# Side chain by side chain: a minibinder for a Pseudomonas DUF2384 protein

The starting design was a 63-residue minibinder that laid two helices and a trailing loop against its target, a DUF2384 domain-containing protein from Pseudomonas. All structures and binding outcomes described here were computed rather than measured.

Target sequence: MRYWIVDGCAEEAGWVRLGIPAQGDALLTLIRAGFPFCILERVGHEFQLTPKQLRERLAIPASTLRRRRQSGRFTPGESDQLFQLVGVLTCVYALFEGDVAQAQAWMGKPMYGLGGRCANDMLGTQVERQALLTLVGQIEHGVLS

Starting binder: SREDIMNELLKILGVFQYIANYLYDYLEAQGFKDEKAIEAYKIVDNIVRGLKKILRELLIEDN

This is the structural model for those sequences.
């Protein structure tokens, strides 16, 4: 069955708390308009991450983030990155069933077979995010032959 | 190799996850009244949780 929904992952309820439509025209429209800056603050609260940690993982320069705070809105590209980051964080945190401390500690440890990268180093590009999602999904569900 | 061990554990996890889901679906359909099936589910769920914990640690590079 769908394991991460049972754990209160970022299906409808989690996306609602963040103010992000999970899919469909509403999501596409909001991404094109650019996410309101307050969504970053909600993401930080949801995943217990500081703004500094978030901008580093999104690879957004501090000066750029200050400009987005002043304008009140992210670019479409930044919004897409934030959306994808939320998806990855949701899956990783669900693996630890709400134990944020263990999830965060695990994300900071070098992973076997990935050149010493930790999960926190794999959040900046979609290829890396997808590779991490694949690994987490395998551990969450196992692999049936 | 570590990769081989992890691959075998992932297969075993898949089997136990299937069993856990099957037991849960049965219990949900009958209103969680079958006490023996509840106990079986708890045992299988503990195995699943243990396998996930092992896999999370094996994915971490050794010191």
């Amino acid at each position: 069955m769908r394991y991460w929904i049972v754990d209160g992952c970022a299906e409808e309820a989690g996306w609602v708390r963040l103010g992000i439509p999970a899919q469909g025209d509403a999501l596409l429209t909001l991404i094109r308009a650019g996410f309101p800056f307050c969504i970053l603050e909600r993401v930080g609260h949801e995943f217990q991450l500081t703004p500094k940690q978030l901008r580093e993982r999104l690879a957004i320069p501090a000066s750029t983030l200050r400009r987005r705070r002043q304008s009140g809105r992210f670019t479409p590209g930044e919004s897409d990155q934030l959306f994808q980051l939320v998806g990855v964080l949701t899956c990783v945190y669900a693996l630890f069933e709400g134990d944020v401390a263990q999830a965060q500690a695990w994300m900071g440890k070098p992973m076997y077979g990935l050149g010493g990268r930790c999960a926190n180093d794999m959040l900046g590009t979609q290829v890396e995010r997808q590779a991490l999602l694949t690994l987490v999904g395998q551990i969450e569900h196992g692999v049936l032959s | 190799s570590r990769e081989d061990i992890m691959n075998e554990l992932l297969k075993i996890l898949g089997v136990f996850q299937y069993i856990a889901n099957y037991l849960y679906d049965y219990l949900e359909a009958q209103g969680f009244k079958d006490e023996k099936a509840i106990e079986a589910y708890k045992i299988v769920d503990n195995i699943v949780r243990g396998l996930k914990k092992i896999l999370r640690e094996l994915l971490i590079e050794d010191n």

On binder helix 1, R2 and E3 rested on target Y112, while L10, L13 and Q17 met the target stretch from Q138 to V143. On helix 2, R49 and K52 formed salt bridges with target E97 and E140, and L55, R56 and L59 added packing. The loop ran past target K109 and P110.

Each step made one or more replacements in the incumbent, the best binder up to that point.

## 1. K52Y and I60V

Binder K52 held target E140 through a salt bridge and a hydrogen bond, while I60 lay against target W106 and K109. According to the prediction, these replacements made the binder far worse at holding the target. No reliable pose emerged. Losing the positive charge may have hurt, but its effect was not isolated.

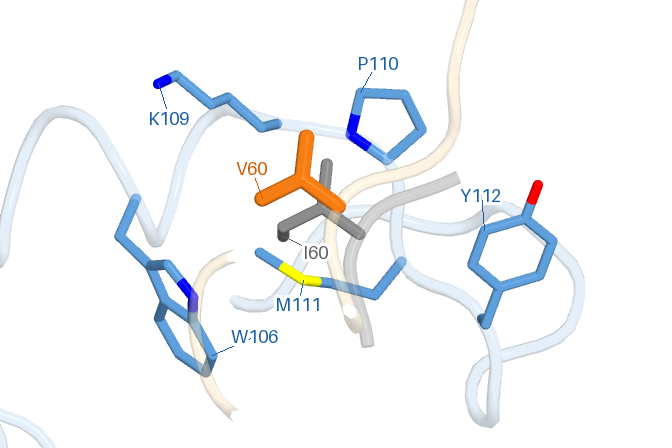
I60V near target W106 and K109, with the old side chain gray, the new one orange and target residues blue. Here and below, any dashes link polar atoms that lie close in one sampled model; some don't hold up in repeat predictions, and the text doesn't count them.

## 2. L59W

L59, at the end of helix 2, touched target W106 and M111 and shared a backbone hydrogen bond with Y112. With tryptophan there, predicted affinity stayed about level, and the incumbent remained. W59 kept the bond and shifted to target L135 and I139, while binder L55 lost I139. Gains and losses may have cancelled.

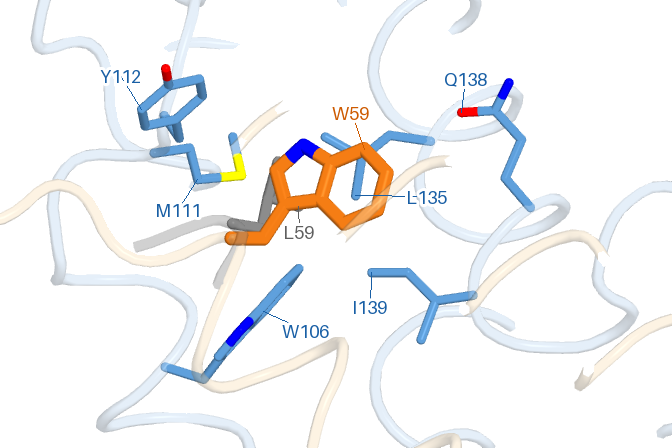
L59W among target W106, M111, L135 and I139.

## 3. L10D, L58I and E61W

Binder L10 sat against target Q138 and V143, L58 grazed Y112, and E61 bonded to the backbone of P110. Modelled in complex with the target, this variant seemed a far weaker binder and could not be placed with confidence. Burying a charge at position 10 is one plausible cause.

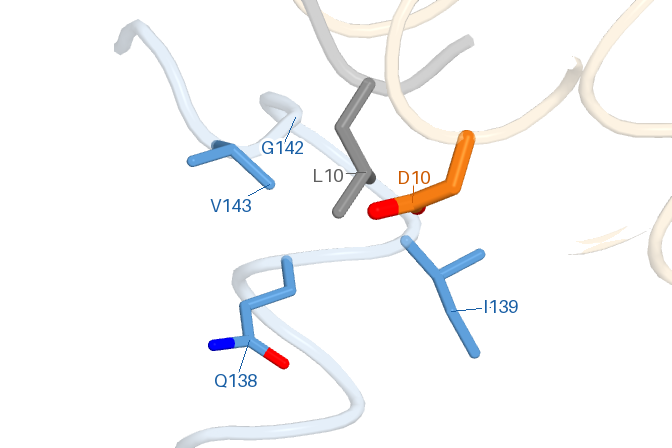
L10D beside target Q138 and V143.

## 4. L59F

The incumbent still had L59 against target W106 and M111. Predicted binding of the phenylalanine variant was far stronger, and it became the incumbent.

F59 reached target L135 and I139 while keeping the backbone bond to Y112. Binder M6 gained contact with target Y112, I60 with M111, and R56 bonded to the L95 backbone, although K52 lost its hydrogen bond to E140. Tryptophan had reached the same hydrophobic residues without benefit, so the smaller ring probably fitted them better.

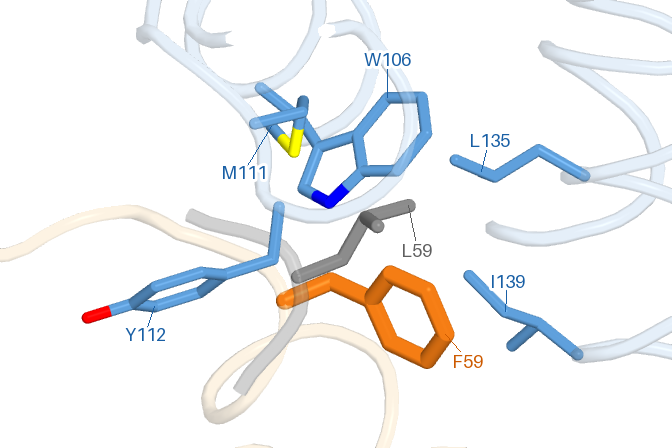
L59F among target W106, M111, L135 and I139.

## 5. E3L, K52R and E61I

Binder E3 now lacked a steady partner, K52 retained its salt bridge to target E140, and E61 lay along target P110 to Y112 and bonded to G116. After these replacements, the binder was predicted to bind tighter, and all three were carried forward.

L3 settled on target Y112, R52 added a hydrogen bond to the E140 backbone, and I61 covered P110 to Y112. Binder Q17 lost its own bond to E140. Nonpolar side chains may suit the Y112 area better than glutamates, though no single replacement can take the credit.

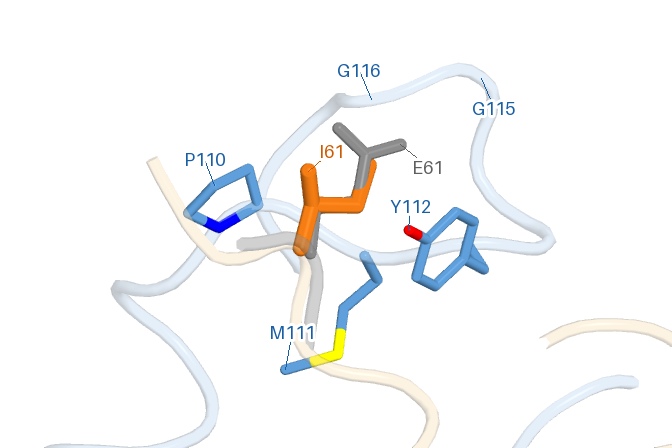
E61I alongside target P110, M111 and Y112.

## 6. G14M and F59W

G14, on helix 1, skimmed target H141 to L144, and F59 contacted target Y112, L135 and I139. The prediction made this pair far worse at holding the target. M14 pressed on target G142, while W59 stopped packing against Y112. Since tryptophan had only matched leucine earlier, it probably surrendered the advantage of phenylalanine, and methionine may have added crowding.

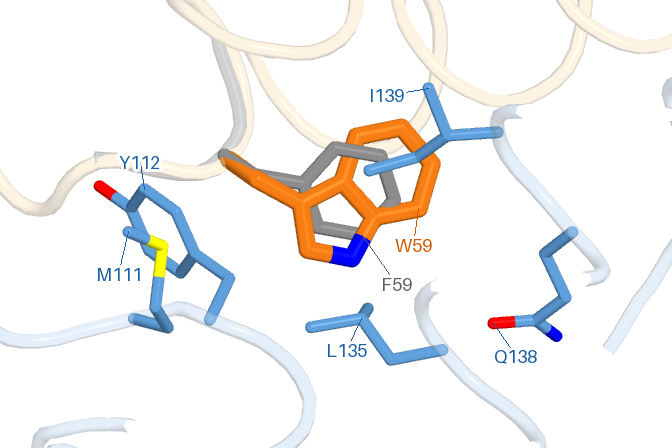
F59W near target Y112, L135 and I139.

## 7. R2V, M6S and L10F

Binder R2 and M6 both leaned on target Y112, and L10 on Q138 and V143. Computed affinity fell far below the incumbent's. V2 still reached Y112, but S6 had no steady contact, and F10 extended to target I139. Lost cover on Y112 or an oversized ring at position 10 could have been responsible.

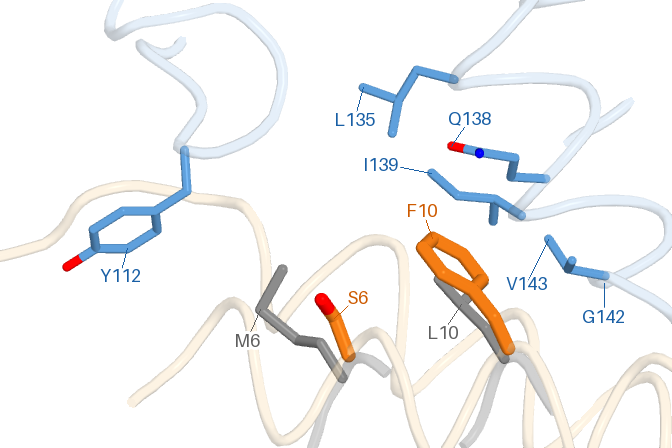
L10F and M6S with target Y112, Q138, I139 and V143.

## 8. M6I

M6, early in helix 1, rested on target Y112. In the modelled complex, the isoleucine variant seemed no different as a binder, so it was not kept. I6 held the same contact, and binder R52 picked up target I139. Either nonpolar side chain apparently served against the tyrosine ring.

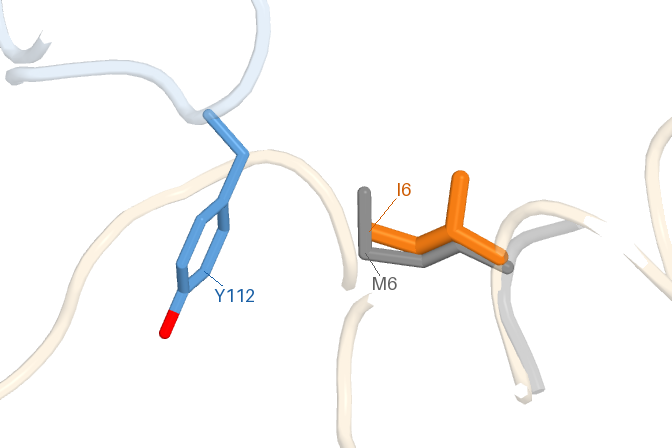
M6I next to target Y112.

## 9. M6I and Q17V

Binder M6 touched target Y112, and Q17, farther along the helix, touched target H141. After both replacements, the binder was expected to bind tighter, and it became the incumbent.

Both contacts persisted, and binder R52 again reached target I139. Because M6I alone had been neutral, Q17V likely made the difference, at least alongside I6. Glutamine had lost its hydrogen bond in step 5, so removing its unpaired amide may have helped.

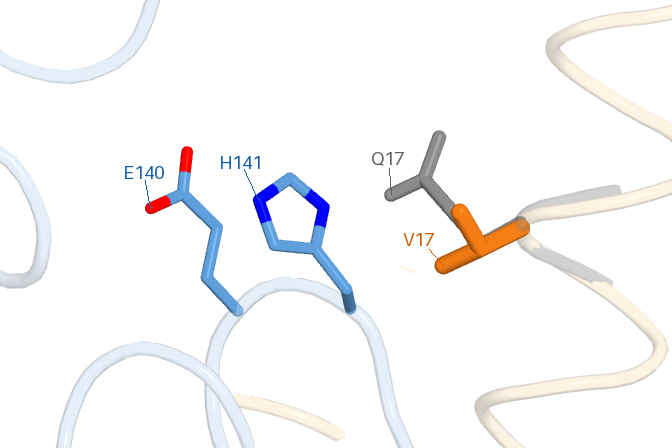
Q17V beside target E140 and H141.

## 10. L3P and N7Q

Binder L3 lay on target Y112, while N7 had no lasting target contact. This variant's predicted binding was on par with that of the incumbent, which stayed. P3 still met Y112, and Q7 remained free. Proline was probably tolerated because the first turn of a helix does not need its backbone to donate a hydrogen bond.

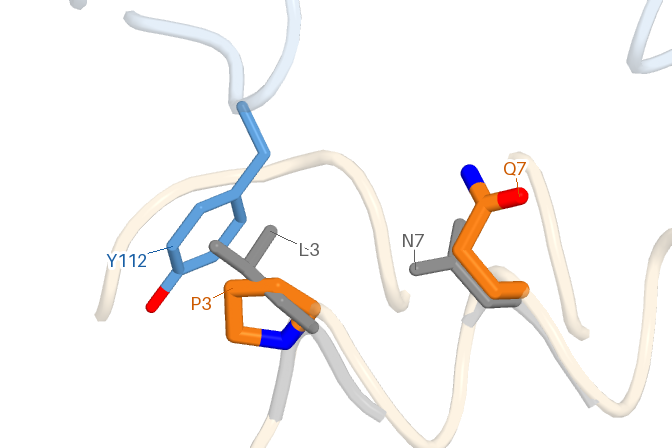
L3P and N7Q with target Y112.

## 11. V15T and F59I

V15, on helix 1, brushed target L144, and F59 spanned target Y112, L135 and I139. According to the prediction, the pair left the binder worse at holding the target. T15 made no steady contact. I59 touched target W106, M111 and L135 but missed I139, suggesting that it lacked the ring's reach.

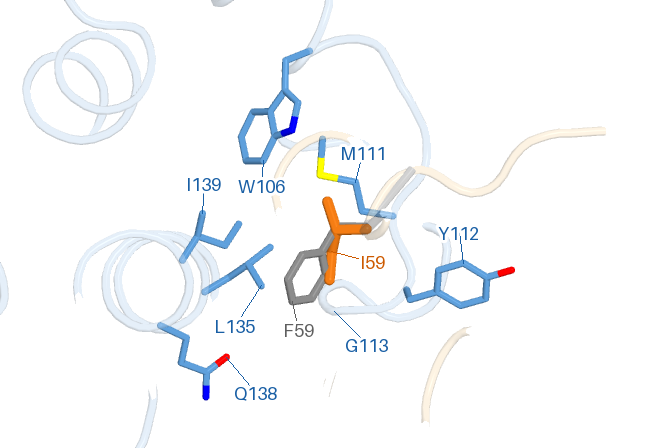
F59I among target W106, M111, L135 and I139.

## 12. V17L, Y24L and I61Y

Binder V17 met target H141, Y24 lightly touched the target's R2, and I61 covered target P110 to Y112. Predicted affinity dropped sharply. L17 added target G142, L24 settled on target R2, and Y61 added G116. However, binder L10 lost its Q138 contact and V143 bond, and binder R2 left Y112, so helix 1 may have been pushed out of position.

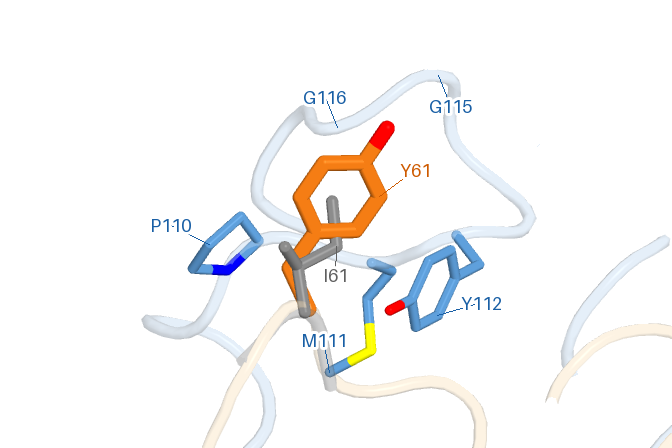
I61Y alongside target P110, M111, Y112 and G116.

## 13. L10A

Binder L10 nestled against target Q138 and V143, with a backbone hydrogen bond to the latter. Modelled with the target, the alanine variant seemed a far weaker binder. A10 kept V143 and the bond but lost Q138, and binder I6 came off target Y112. This lone replacement suggested that leucine's bulk helped seat the helix.

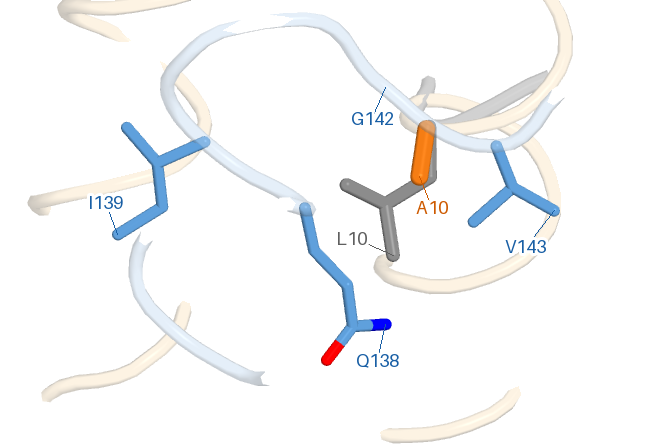
L10A beside target Q138 and V143.

## 14. L10H, G14L and F59Y

Binder L10 contacted target Q138 and V143, G14 lay close to H141 through L144, and F59 met Y112, L135 and I139. The variant's computed binding was far weaker than the incumbent's. H10 bonded to the target backbone at Q138 instead of V143, and L14 pressed on G142 and L144. Y59 kept phenylalanine's partners. Crowding or buried polar groups could explain the loss.

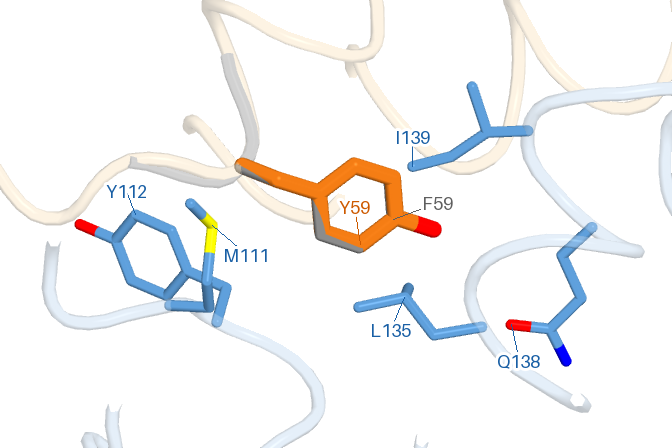
F59Y near target Y112, L135 and I139.

## 15. V17Y

Binder V17 rested on target H141. After the replacement, the binder was predicted to bind much as before, and valine stayed. Y17 also lay against H141, so this position appeared to have room for very different sizes of side chain.

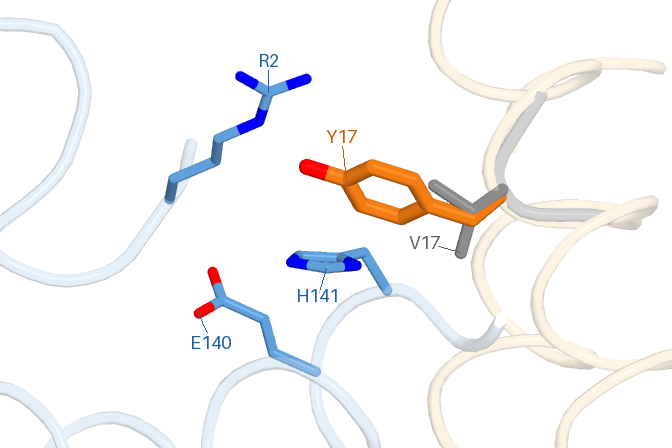
V17Y with target R2, E140 and H141.

## 16. L10I

Binder L10 sat on target Q138 and V143. By the prediction, isoleucine made the binder worse at holding the target. I10 kept those partners and added G142, but binder R52 lost target I139, and R56 lost its L95 packing and a hydrogen bond to target Q102. Branching nearer the backbone may have altered how the binder sat.

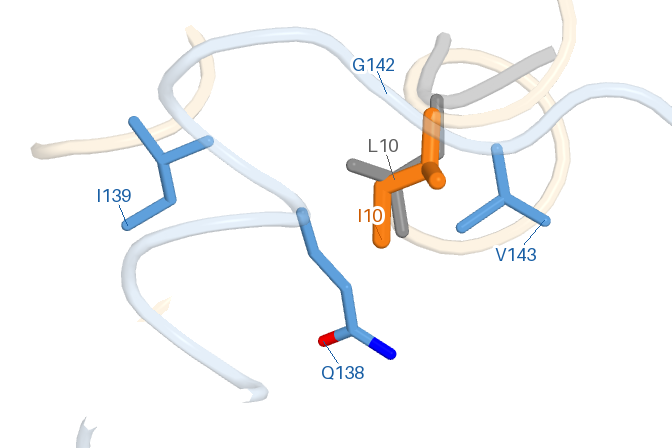
L10I beside target Q138, G142 and V143.

## 17. L10M

Methionine next replaced the same leucine against target Q138 and V143. Predicted affinity diminished relative to the incumbent. M10 preserved the local contacts, yet binder L13 and R52 both lost target I139. Being hydrophobic and similar in size was apparently not enough without leucine's shape.

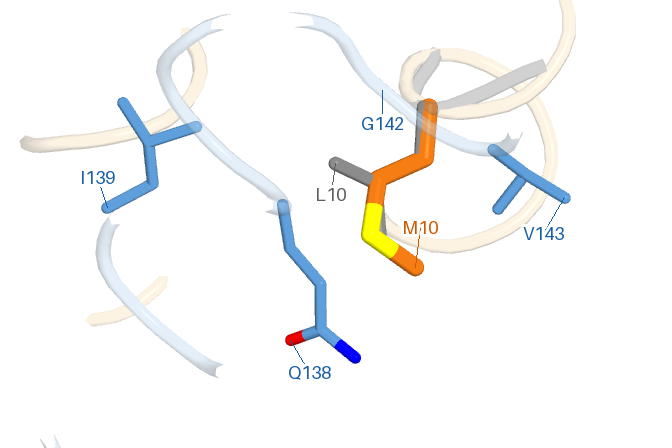
L10M near target Q138, I139 and V143.

## 18. L10N, N21Y and F59I

Binder L10 touched target Q138 and V143, N21 on helix 1 bonded to the target's R2, and F59 met Y112, L135 and I139. In the modelled complex, this variant seemed a far weaker binder. N10 lost Q138 and I59 missed I139, echoing earlier losses. Y21 found target V6, but that evidently did not compensate.

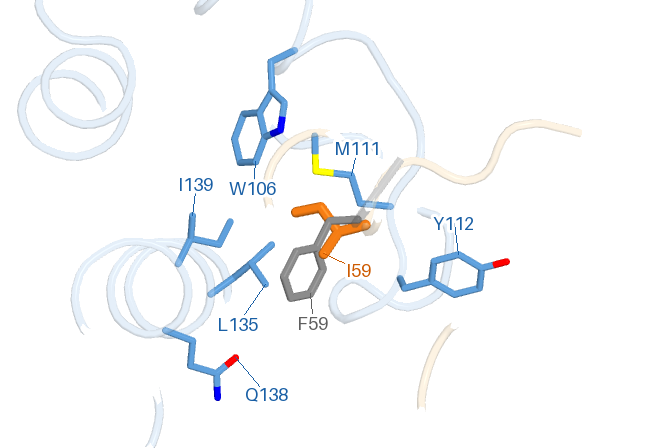
F59I among target M111, Y112, L135 and I139.

## 19. I61V

I61, in the binder's loop, lay along target P110, M111 and Y112 and bonded to the P110 backbone. The valine variant's predicted binding was on par with the incumbent's, so isoleucine remained. V61 kept all those contacts, suggesting that the extra carbon contributed little.

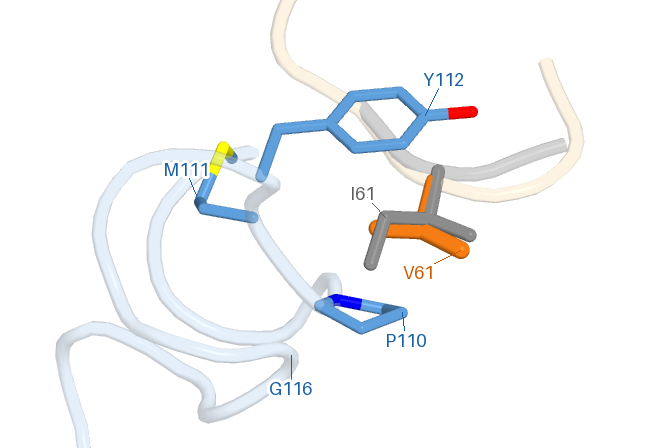
I61V alongside target P110, M111 and Y112.

## The final design

The best design was the one from step 9, carrying E3L, M6I, Q17V, K52R, L59F and E61I. It was predicted to bind far better than the start, with a confidently modelled interface.

Final binder: SRLDIINELLKILGVFVYIANYLYDYLEAQGFKDEKAIEAYKIVDNIVRGLRKILRELFIIDN

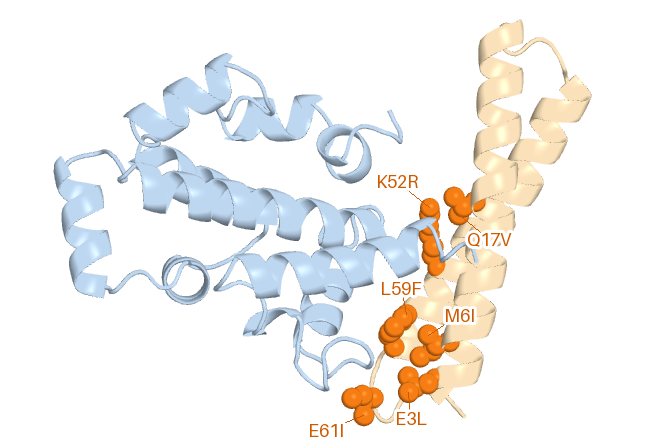
The final complex, with the target pale blue, the binder pale orange and side chains that differ from the start as orange spheres.

## What this target wants from a binder

The predictions favored two closely fitted hydrophobic anchors: phenylalanine at binder position 59, against target Y112, L135 and I139, and leucine at position 10, against target Q138 and V143. Both also made backbone hydrogen bonds, but weaker variants often kept those, so side-chain shape seemed decisive.

Around the anchors, the favored design placed nonpolar residues at positions 3, 6 and 61 near target Y112, and valine at 17 against H141, where tyrosine did about as well. These positions tolerated some variety. Binder arginines 49, 52 and 56 met target E97, E140 and the L95 region, while L13 and I60 added packing, although none of these was tested alone.

The predictions argued against shrinking or reshaping L10, and against giving up F59. Polar residues at position 10 and bulky ones in place of G14 also looked best avoided, though they appeared only alongside other replacements.